# Tuning a minibinder against a 4Fe-4S dicluster protein

The target, a 4Fe-4S dicluster domain-containing protein from a Chloroflexota bacterium: MLNSAEHAMAFFINDKCVGCTACETVCPVTAINGVKKEFYFIDPKICIDCGACGRACPYDAIFDTYGNTAEKVRRTEWARPVVQEEICSGCRYCVDICPFECLSMIDEDKPWISVASLTNPKTCVSCYLCEAACDKGAIVLRPPDNVAPPVAARFAKR

The starting minibinder, 63 residues long: QALQELERAYEQDVKMLTETYQRMLKRAGKKSKKSRQLILDNFKENMEYTRERFEEAVRALQQ

Modelled complex:
């Protein structure tokens, strides 16, 4: 059970920022702007609270929605979409919404319907947009070690 | 009690934002009017956002 109601902040970049641009490059919604080599800011009205910037920041300069310093996480440990092909309808919403082209349709059209697949996992920033866009519940982000499914992540209202 | 916890969290958020932006303004000094203005604009945006979210949470308790 997530208790996000205690704090009302979006992710934000604090005074440890040195303007290195790592957070800007991983933001899936282009919410991060600033001055290179000085500082960057997150626009709270655009931010979707996906946490990618905090996982990427090498200077511990980002506070999460609880006001705690977000910890850098190795990119290989970030959760990745897992597509349940038996549920997938082939609608392409997840492919279309992904800003980093991590997913593509696997063409098995004769006589099968195409299904989504994580064909480029290296560009994934673990933002959960594809999971949110899937009307069928066919996509779930999972950490690399087979841990119990998350009870709630960012978009807990499903 | 839930309202008191929301108010405490809001006060902590405001304090943290204010102190963070004061340090950023001090660090920027007078090097660039653009940099100081960006810091102030972002401070205002975050304060407004935090207030709006707090008010939403209070309304949710009243339902």
């Amino acid at each position: 059970m997530l208790n996000s109601a205690e704090h009302a902040m979006a992710f934000f970049i604090n005074d440890k920022c040195v303007g290195c641009t790592a957070c800007e490059t991983v933001c899936p919604v282009t919410a991060i702007n600033g001055v290179k080599k000085e500082f960057y800011f997150i626009d709270p009205k655009i931010c979707i609270d996906c946490g990618a910037c905090g996982r990427a920041c090498p200077y511990d300069a980002i506070f999460d929605t609880y006001g705690n310093t977000a910890e850098k996480v190795r990119r290989t440990e970030w959760a990745r979409p897992v597509v349940q092909e038996e549920i997938c309808s082939g609608c392409r919403y997840c492919v279309d919404i992904c800003p980093f082209e991590c997913l593509s349709m696997i063409d098995e059209d004769k006589p099968w319907i195409s299904v989504a697949s994580l064909t480029n996992p290296k560009t994934c920033v673990s933002c959960y947009l594809c999971e949110a866009a899937c009307d069928k519940g066919a996509i779930v982000l999972r950490p690399p070690d087979n841990v119990a499914p998350p009870v709630a992540a960012r978009f807990a209202k499903r | 009690q839930a309202l008191q916890e929301l108010e405490r969290a809001y006060e902590q958020d405001v304090k943290m934002l204010t102190e963070t932006y004061q340090r950023m303004l001090k660090r920027a000094g007078k090097k660039s009017k653009k940099s100081r203005q960006l810091i102030l604009d972002n401070f205002k945006e975050n304060m407004e956002y935090t207030r709006e979210r707090f008010e939403e949470a209070v309304r949710a308790l009243q339902q």

The binder lays two helices across a site made mostly of loops and strands. Target M9, F12, F39, F41 and P44 offer nonpolar surface, accompanied by acidic E6, D15, E38 and D43. All structures and binding effects here are computed, with nothing measured. Each mutant is compared with its parent, the best design so far, and replacements always name binder residues.

## E45V+T50M

What follows when E45V+T50M makes two positions nonpolar? The rank is about the same. V45 keeps touching target P44 and removes a like charge near target D43, while M50 firms up a marginal contact with target M9. Elsewhere, binder N42 loses its hydrogen bond to the target backbone. The parent stays.

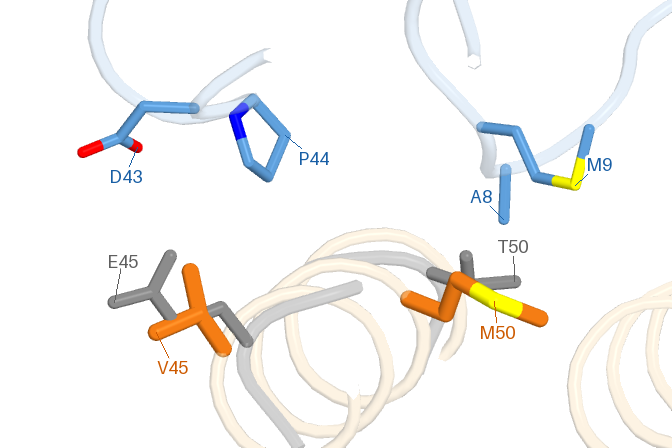
E45V+T50M beside target A8, M9, D43 and P44, with old side chains gray, new ones orange and target residues blue. Each close-up shows one of several predicted models, with close polar atoms joined by dashes; a bond that most other predictions lack is treated as absent in the text.

## R27F

How does R27F, a ring in place of a charge, fare? The modelled interaction hardly changes, and the parent stays. Arginine hydrogen-bonds to the backbone of target D15, C17 and E38, whereas phenylalanine finds no lasting partner. New contacts from binder S32, K34 and N46 may compensate.

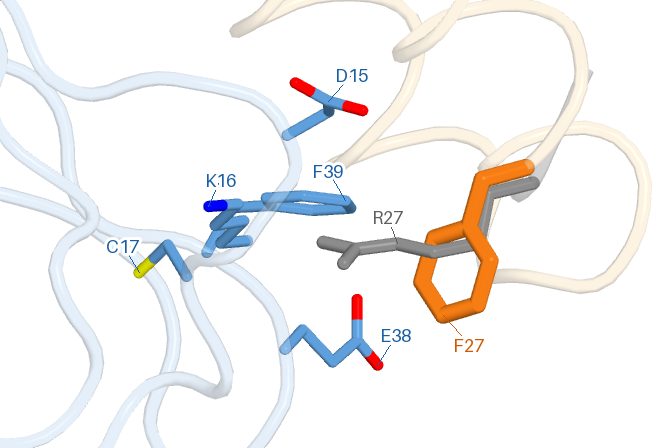
R27F near target D15, C17 and E38.

## L38M

Does the modest swap L38M matter? It ranks better and becomes the parent. Leucine rests on target F39, while methionine reaches target N33, G34 and F41, perhaps because its unbranched chain is more flexible. Binder S32 also gains a hydrogen bond to target E38, and binder K34 meets target V35, though both happen with R27F to no advantage.

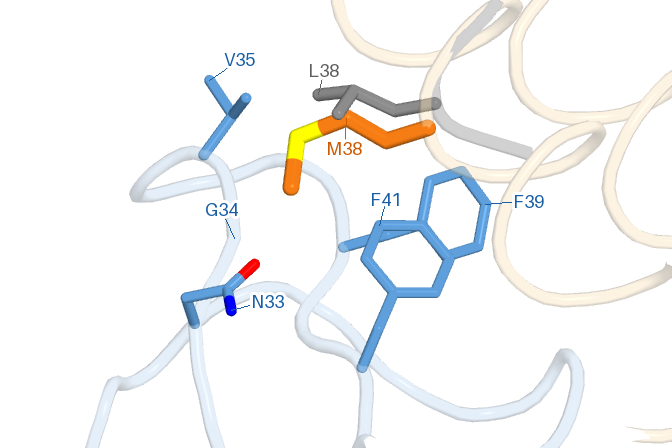
L38M among target N33, G34, F39 and F41.

## E45M+R53Q

What if E45M+R53Q removes two charges? The mutant ranks worse and is dropped. M45 lies against target D43 and P44 without the like charge, and Q53 retains the contact with target A8. Neither looks harmful locally, but binder S32 and K34 lose their recent contacts.

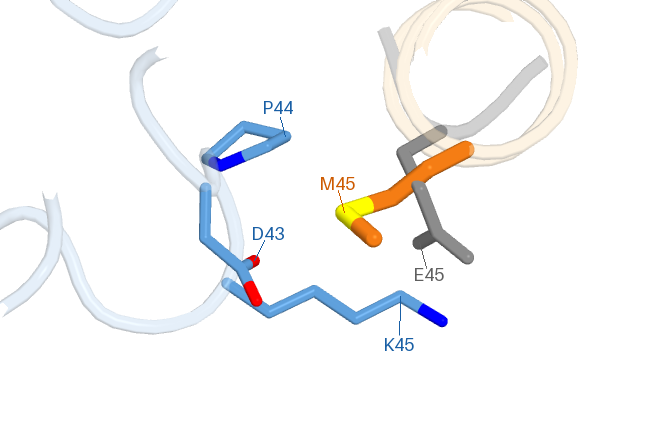
E45M beside target D43, P44 and K45.

## E45V

What does E45V do alone? The modelled interaction gets weaker, so E45 stays. Valine still touches target P44, but the binder loses contacts with target N33, V35 and E38. Removing an apparent repulsion from target D43 brings no net benefit, which the local contacts do not explain.

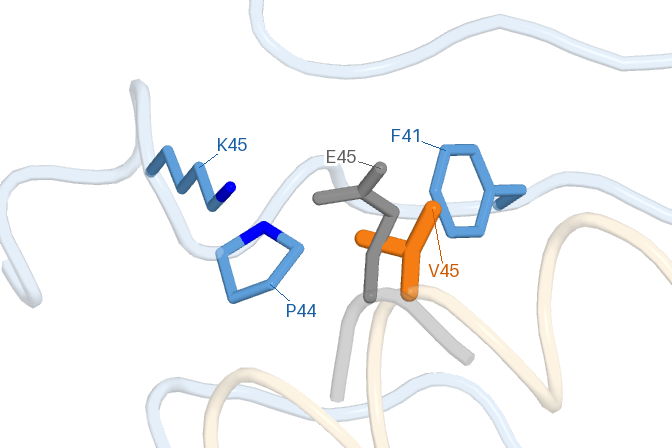
E45V near target F41, P44 and K45.

## Y21T+R27K+R53K

How do the smaller side chains of Y21T+R27K+R53K perform? They rank far worse and are discarded. T21 loses a faint contact with target F12. K27 keeps the backbone bonds to target D15 and C17 but leaves target F39, and K53 still meets target A8. Binder M16 also slips off target F12. No single replacement can be blamed.

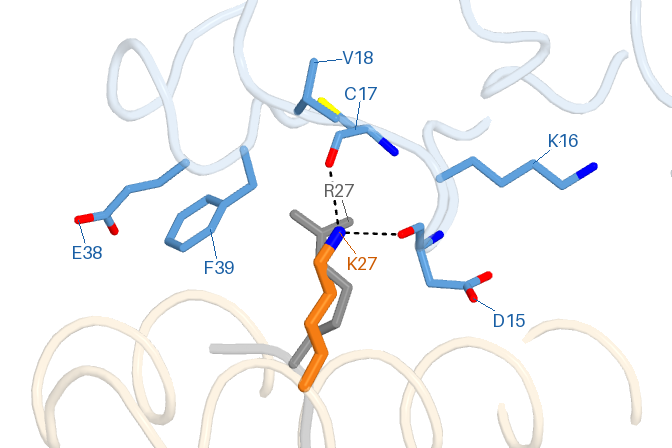
R27K beside target D15, C17 and F39.

## N42A

What happens when N42A trims away an amide? The modelled interaction weakens, and the parent stands. Alanine still touches target F41 but cannot make asparagine's hydrogen bond to the backbone of target I42. That loss may contribute, although E45V+T50M loses the same bond without a net penalty.

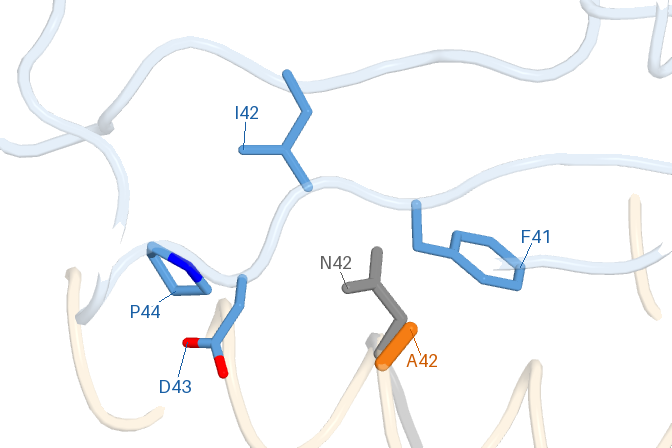
N42A beside target F41 and I42.

## D13Y

Where does D13Y place the design? It ranks worse, so D13 remains. Tyrosine keeps the contact with target M9 and adds a hydrogen bond to the backbone of target A10. However, binder M16 loses its own contact with target M9, suggesting that the ring disturbs its neighbors.

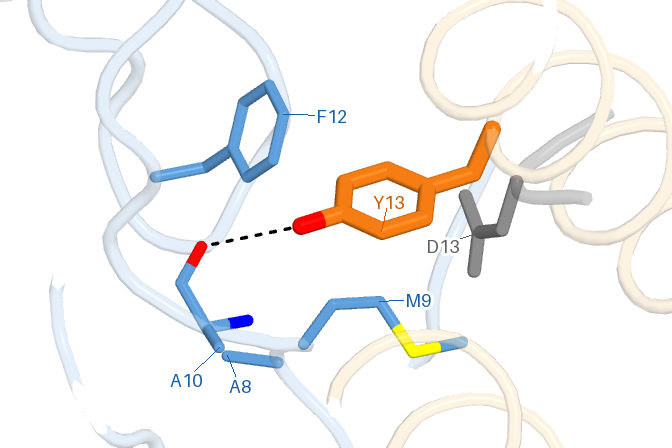
D13Y near target M9, A10 and F12.

## R27E

What comes of reversing a charge with R27E? The result is a weaker modelled interaction, and the parent stays. Glutamate loses the backbone bonds to target D15 and C17 and the contact with target F39. It cannot donate those bonds, and since phenylalanine is tolerated in the earlier parent, repulsion from nearby target acids probably matters too.

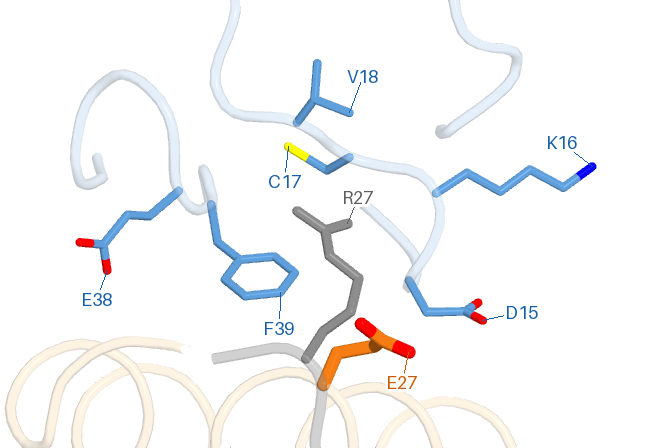
R27E near target D15, C17, E38 and F39.

## R27M+I39Y+E45D

How does R27M+I39Y+E45D, spanning both helices, compare? It ranks far worse and is set aside. In the parent, R27 bonds to the target backbone, I39 sits against target F39 and F41, and E45 touches target P44. The mutant cannot be placed reliably, so its contacts offer no explanation.

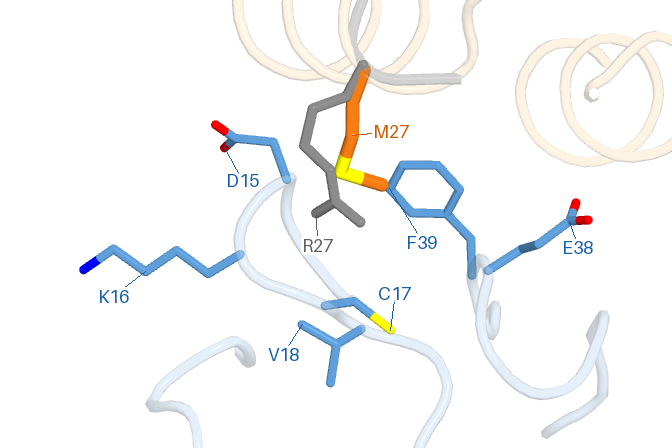
R27M, overlaid on the parent's pose, near target D15, C17 and F39.

## A28Q+Y49F+R53Y

Does A28Q+Y49F+R53Y shift the balance? The rank holds roughly level, leaving the parent in place. Q28 only grazes the target, as alanine does. F49 keeps target P44 but loses target A10, and Y53 takes over the contact with target A8. New contacts from binder T20 and Y21 may offset losses at R27 and S32.

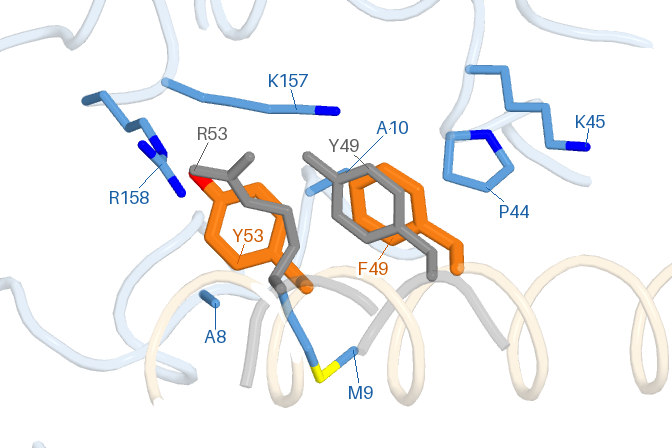
Y49F+R53Y near target A8, A10 and P44.

## D13E+R27K+K34E

What results when D13E+R27K+K34E alters three charged residues? The modelled interaction gets far weaker, and none is kept. E13 gains a hydrogen bond to target H7, but K27 holds only target D15, and E34 gives up target V35. Added negative charge may suit this acidic site poorly, though the replacements are not separated.

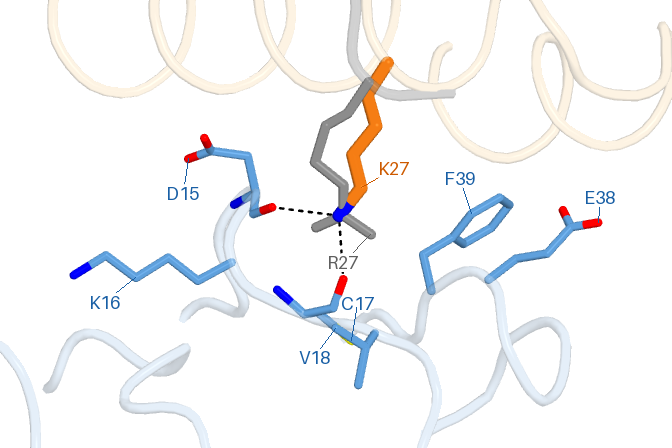
R27K near target D15, C17 and E38.

## I39E+Y49V

How does the interface take I39E+Y49V? This pair ranks far worse and is dropped. Binder E39 touches target F41 but no longer target F39, while V49 keeps target P44 and loses target A10. A charge against aromatic rings is plausibly costly, as is reduced coverage. A new salt bridge from binder E48 to target K45 does not rescue the pair.

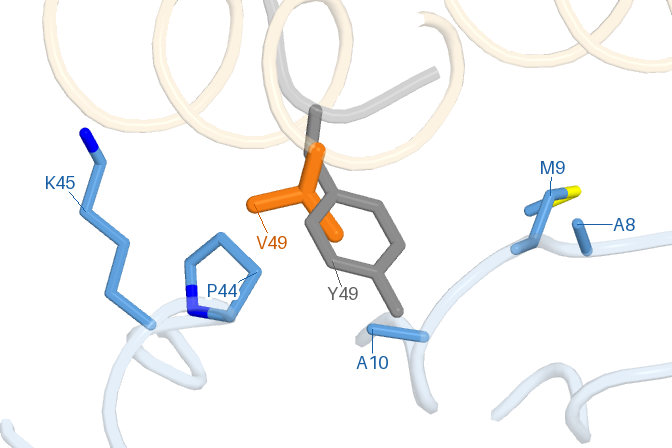
Y49V beside target A10, P44 and K45.

## S35T

What is the extra methyl group of S35T worth? The modelled interaction is essentially unchanged, so serine stays. Threonine preserves the hydrogen bond to target E38, as expected of another hydroxyl, and adds a contact with target F39 without evident gain.

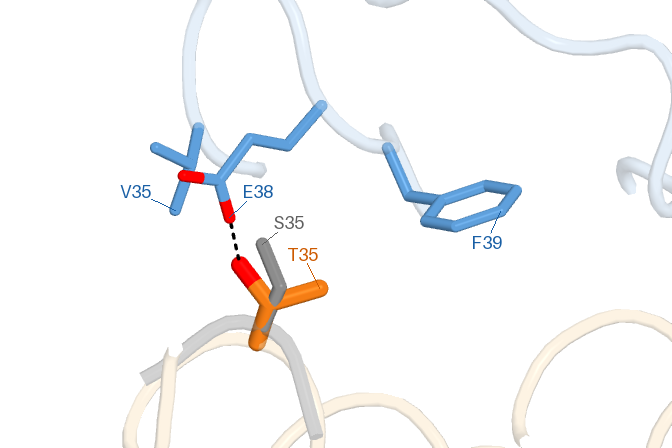
S35T beside target V35, E38 and F39.

## M16L+K31Y

What about M16L+K31Y, in the first helix and the loop? The modelled interaction gets stronger, and this mutant becomes the parent. L16 keeps target F12, F63 and G67 while losing target M9. Where K31 has no stable partner, Y31 lies against target E38 and F39. That added surface is a plausible cause, but neither replacement is tested alone.

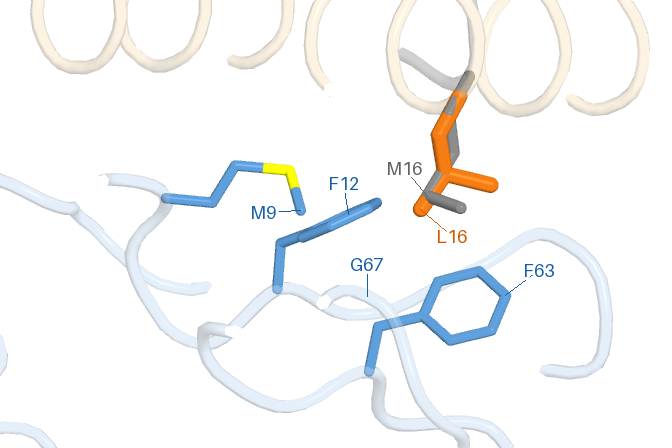
M16L among target M9, F12, F63 and G67.

## M24I+M38F+N46Y

How does M24I+M38F+N46Y fare with two added rings? It ranks far worse and is discarded. Y46 reaches beyond target P44 to A10, F11 and F12, and bonds to the target backbone. Yet I24 loses target F41, and F38 loses target N33 and G34. Plentiful new contacts at one position need not outweigh losses at others.

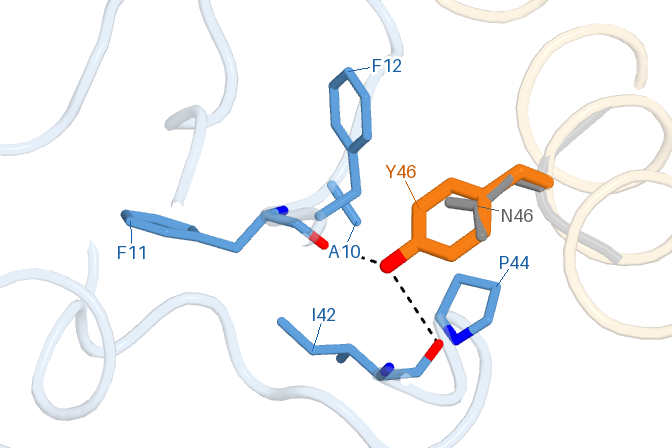
N46Y among target A10, F11, F12, I42 and P44.

## Q12E+R27K+S35T

Where does Q12E+R27K+S35T land? It ranks better, and all three replacements carry forward. E12 loosens the contact with target L2 and brushes target H7. K27 keeps the backbone bond to target D15. T35 retains the hydrogen bond to target E38 and adds packing against target E38 and F41. Credit is unclear: in an earlier parent, S35T alone is neutral and R27K appears in two much poorer mutants.

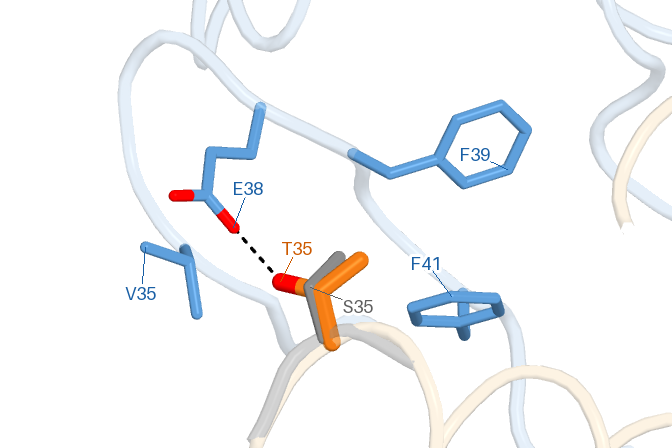
S35T among target V35, E38, F39 and F41.

## S32K+N42L

What is the effect of replacing two hydrogen-bonding residues in S32K+N42L? The modelled interaction becomes far weaker, and the parent stands. K32 merely grazes target E38, losing both of serine's hydrogen bonds. L42 touches target F41 but, like alanine, cannot bond to target I42. Either loss could contribute.

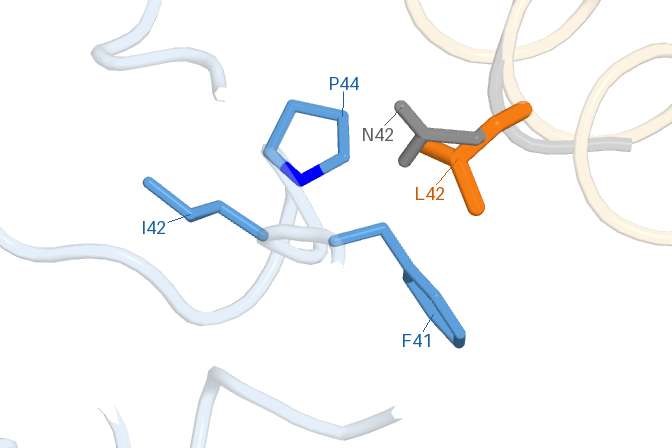
N42L beside target F41, I42 and P44.

## What the target wants

The best design carries Q12E+M16L+R27K+K31Y+S35T+L38M. It ranks far better than the start, and its interface is predicted with confidence.

Its sequence: QALQELERAYEEDVKLLTETYQRMLKKAGKYSKKTRQMILDNFKENMEYTRERFEEAVRALQQ

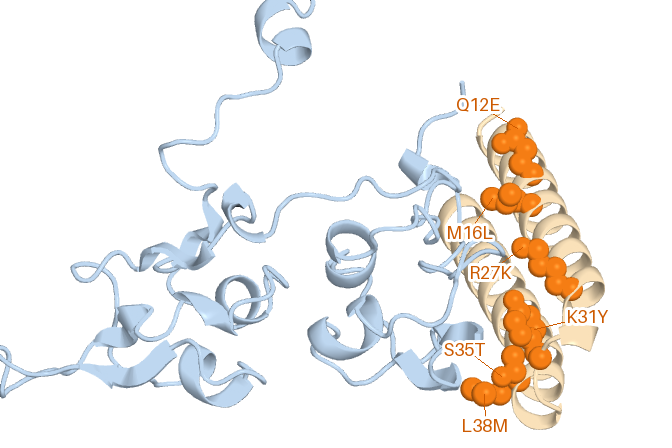
The final complex, with the target pale blue, the binder pale orange and side chains changed from the start as orange spheres.

The predictions favor nonpolar cover of the target's exposed rings: binder L16 and L17 over target M9 and F12, M24 and Y31 on target F39, and I39 on target F41. Flexible methionine at binder position 38, reaching target N33 and G34, is the only replacement that helps when tested alone. Binder Y49 spans target A10 and P44.

They also favor hydrogen bonds around that surface: a positive donor at binder position 27 for the backbone of target D15, small hydroxyl residues at 32 and 35 for target E38, and asparagine at 42 for the backbone of target I42.

They disfavor glutamate at binder position 27, tyrosine at 13, alanine at 42 and valine alone at 45. On the weaker evidence of combined replacements, they also argue against acids at 34 and 39 and against adding rings at 38 and 46 together.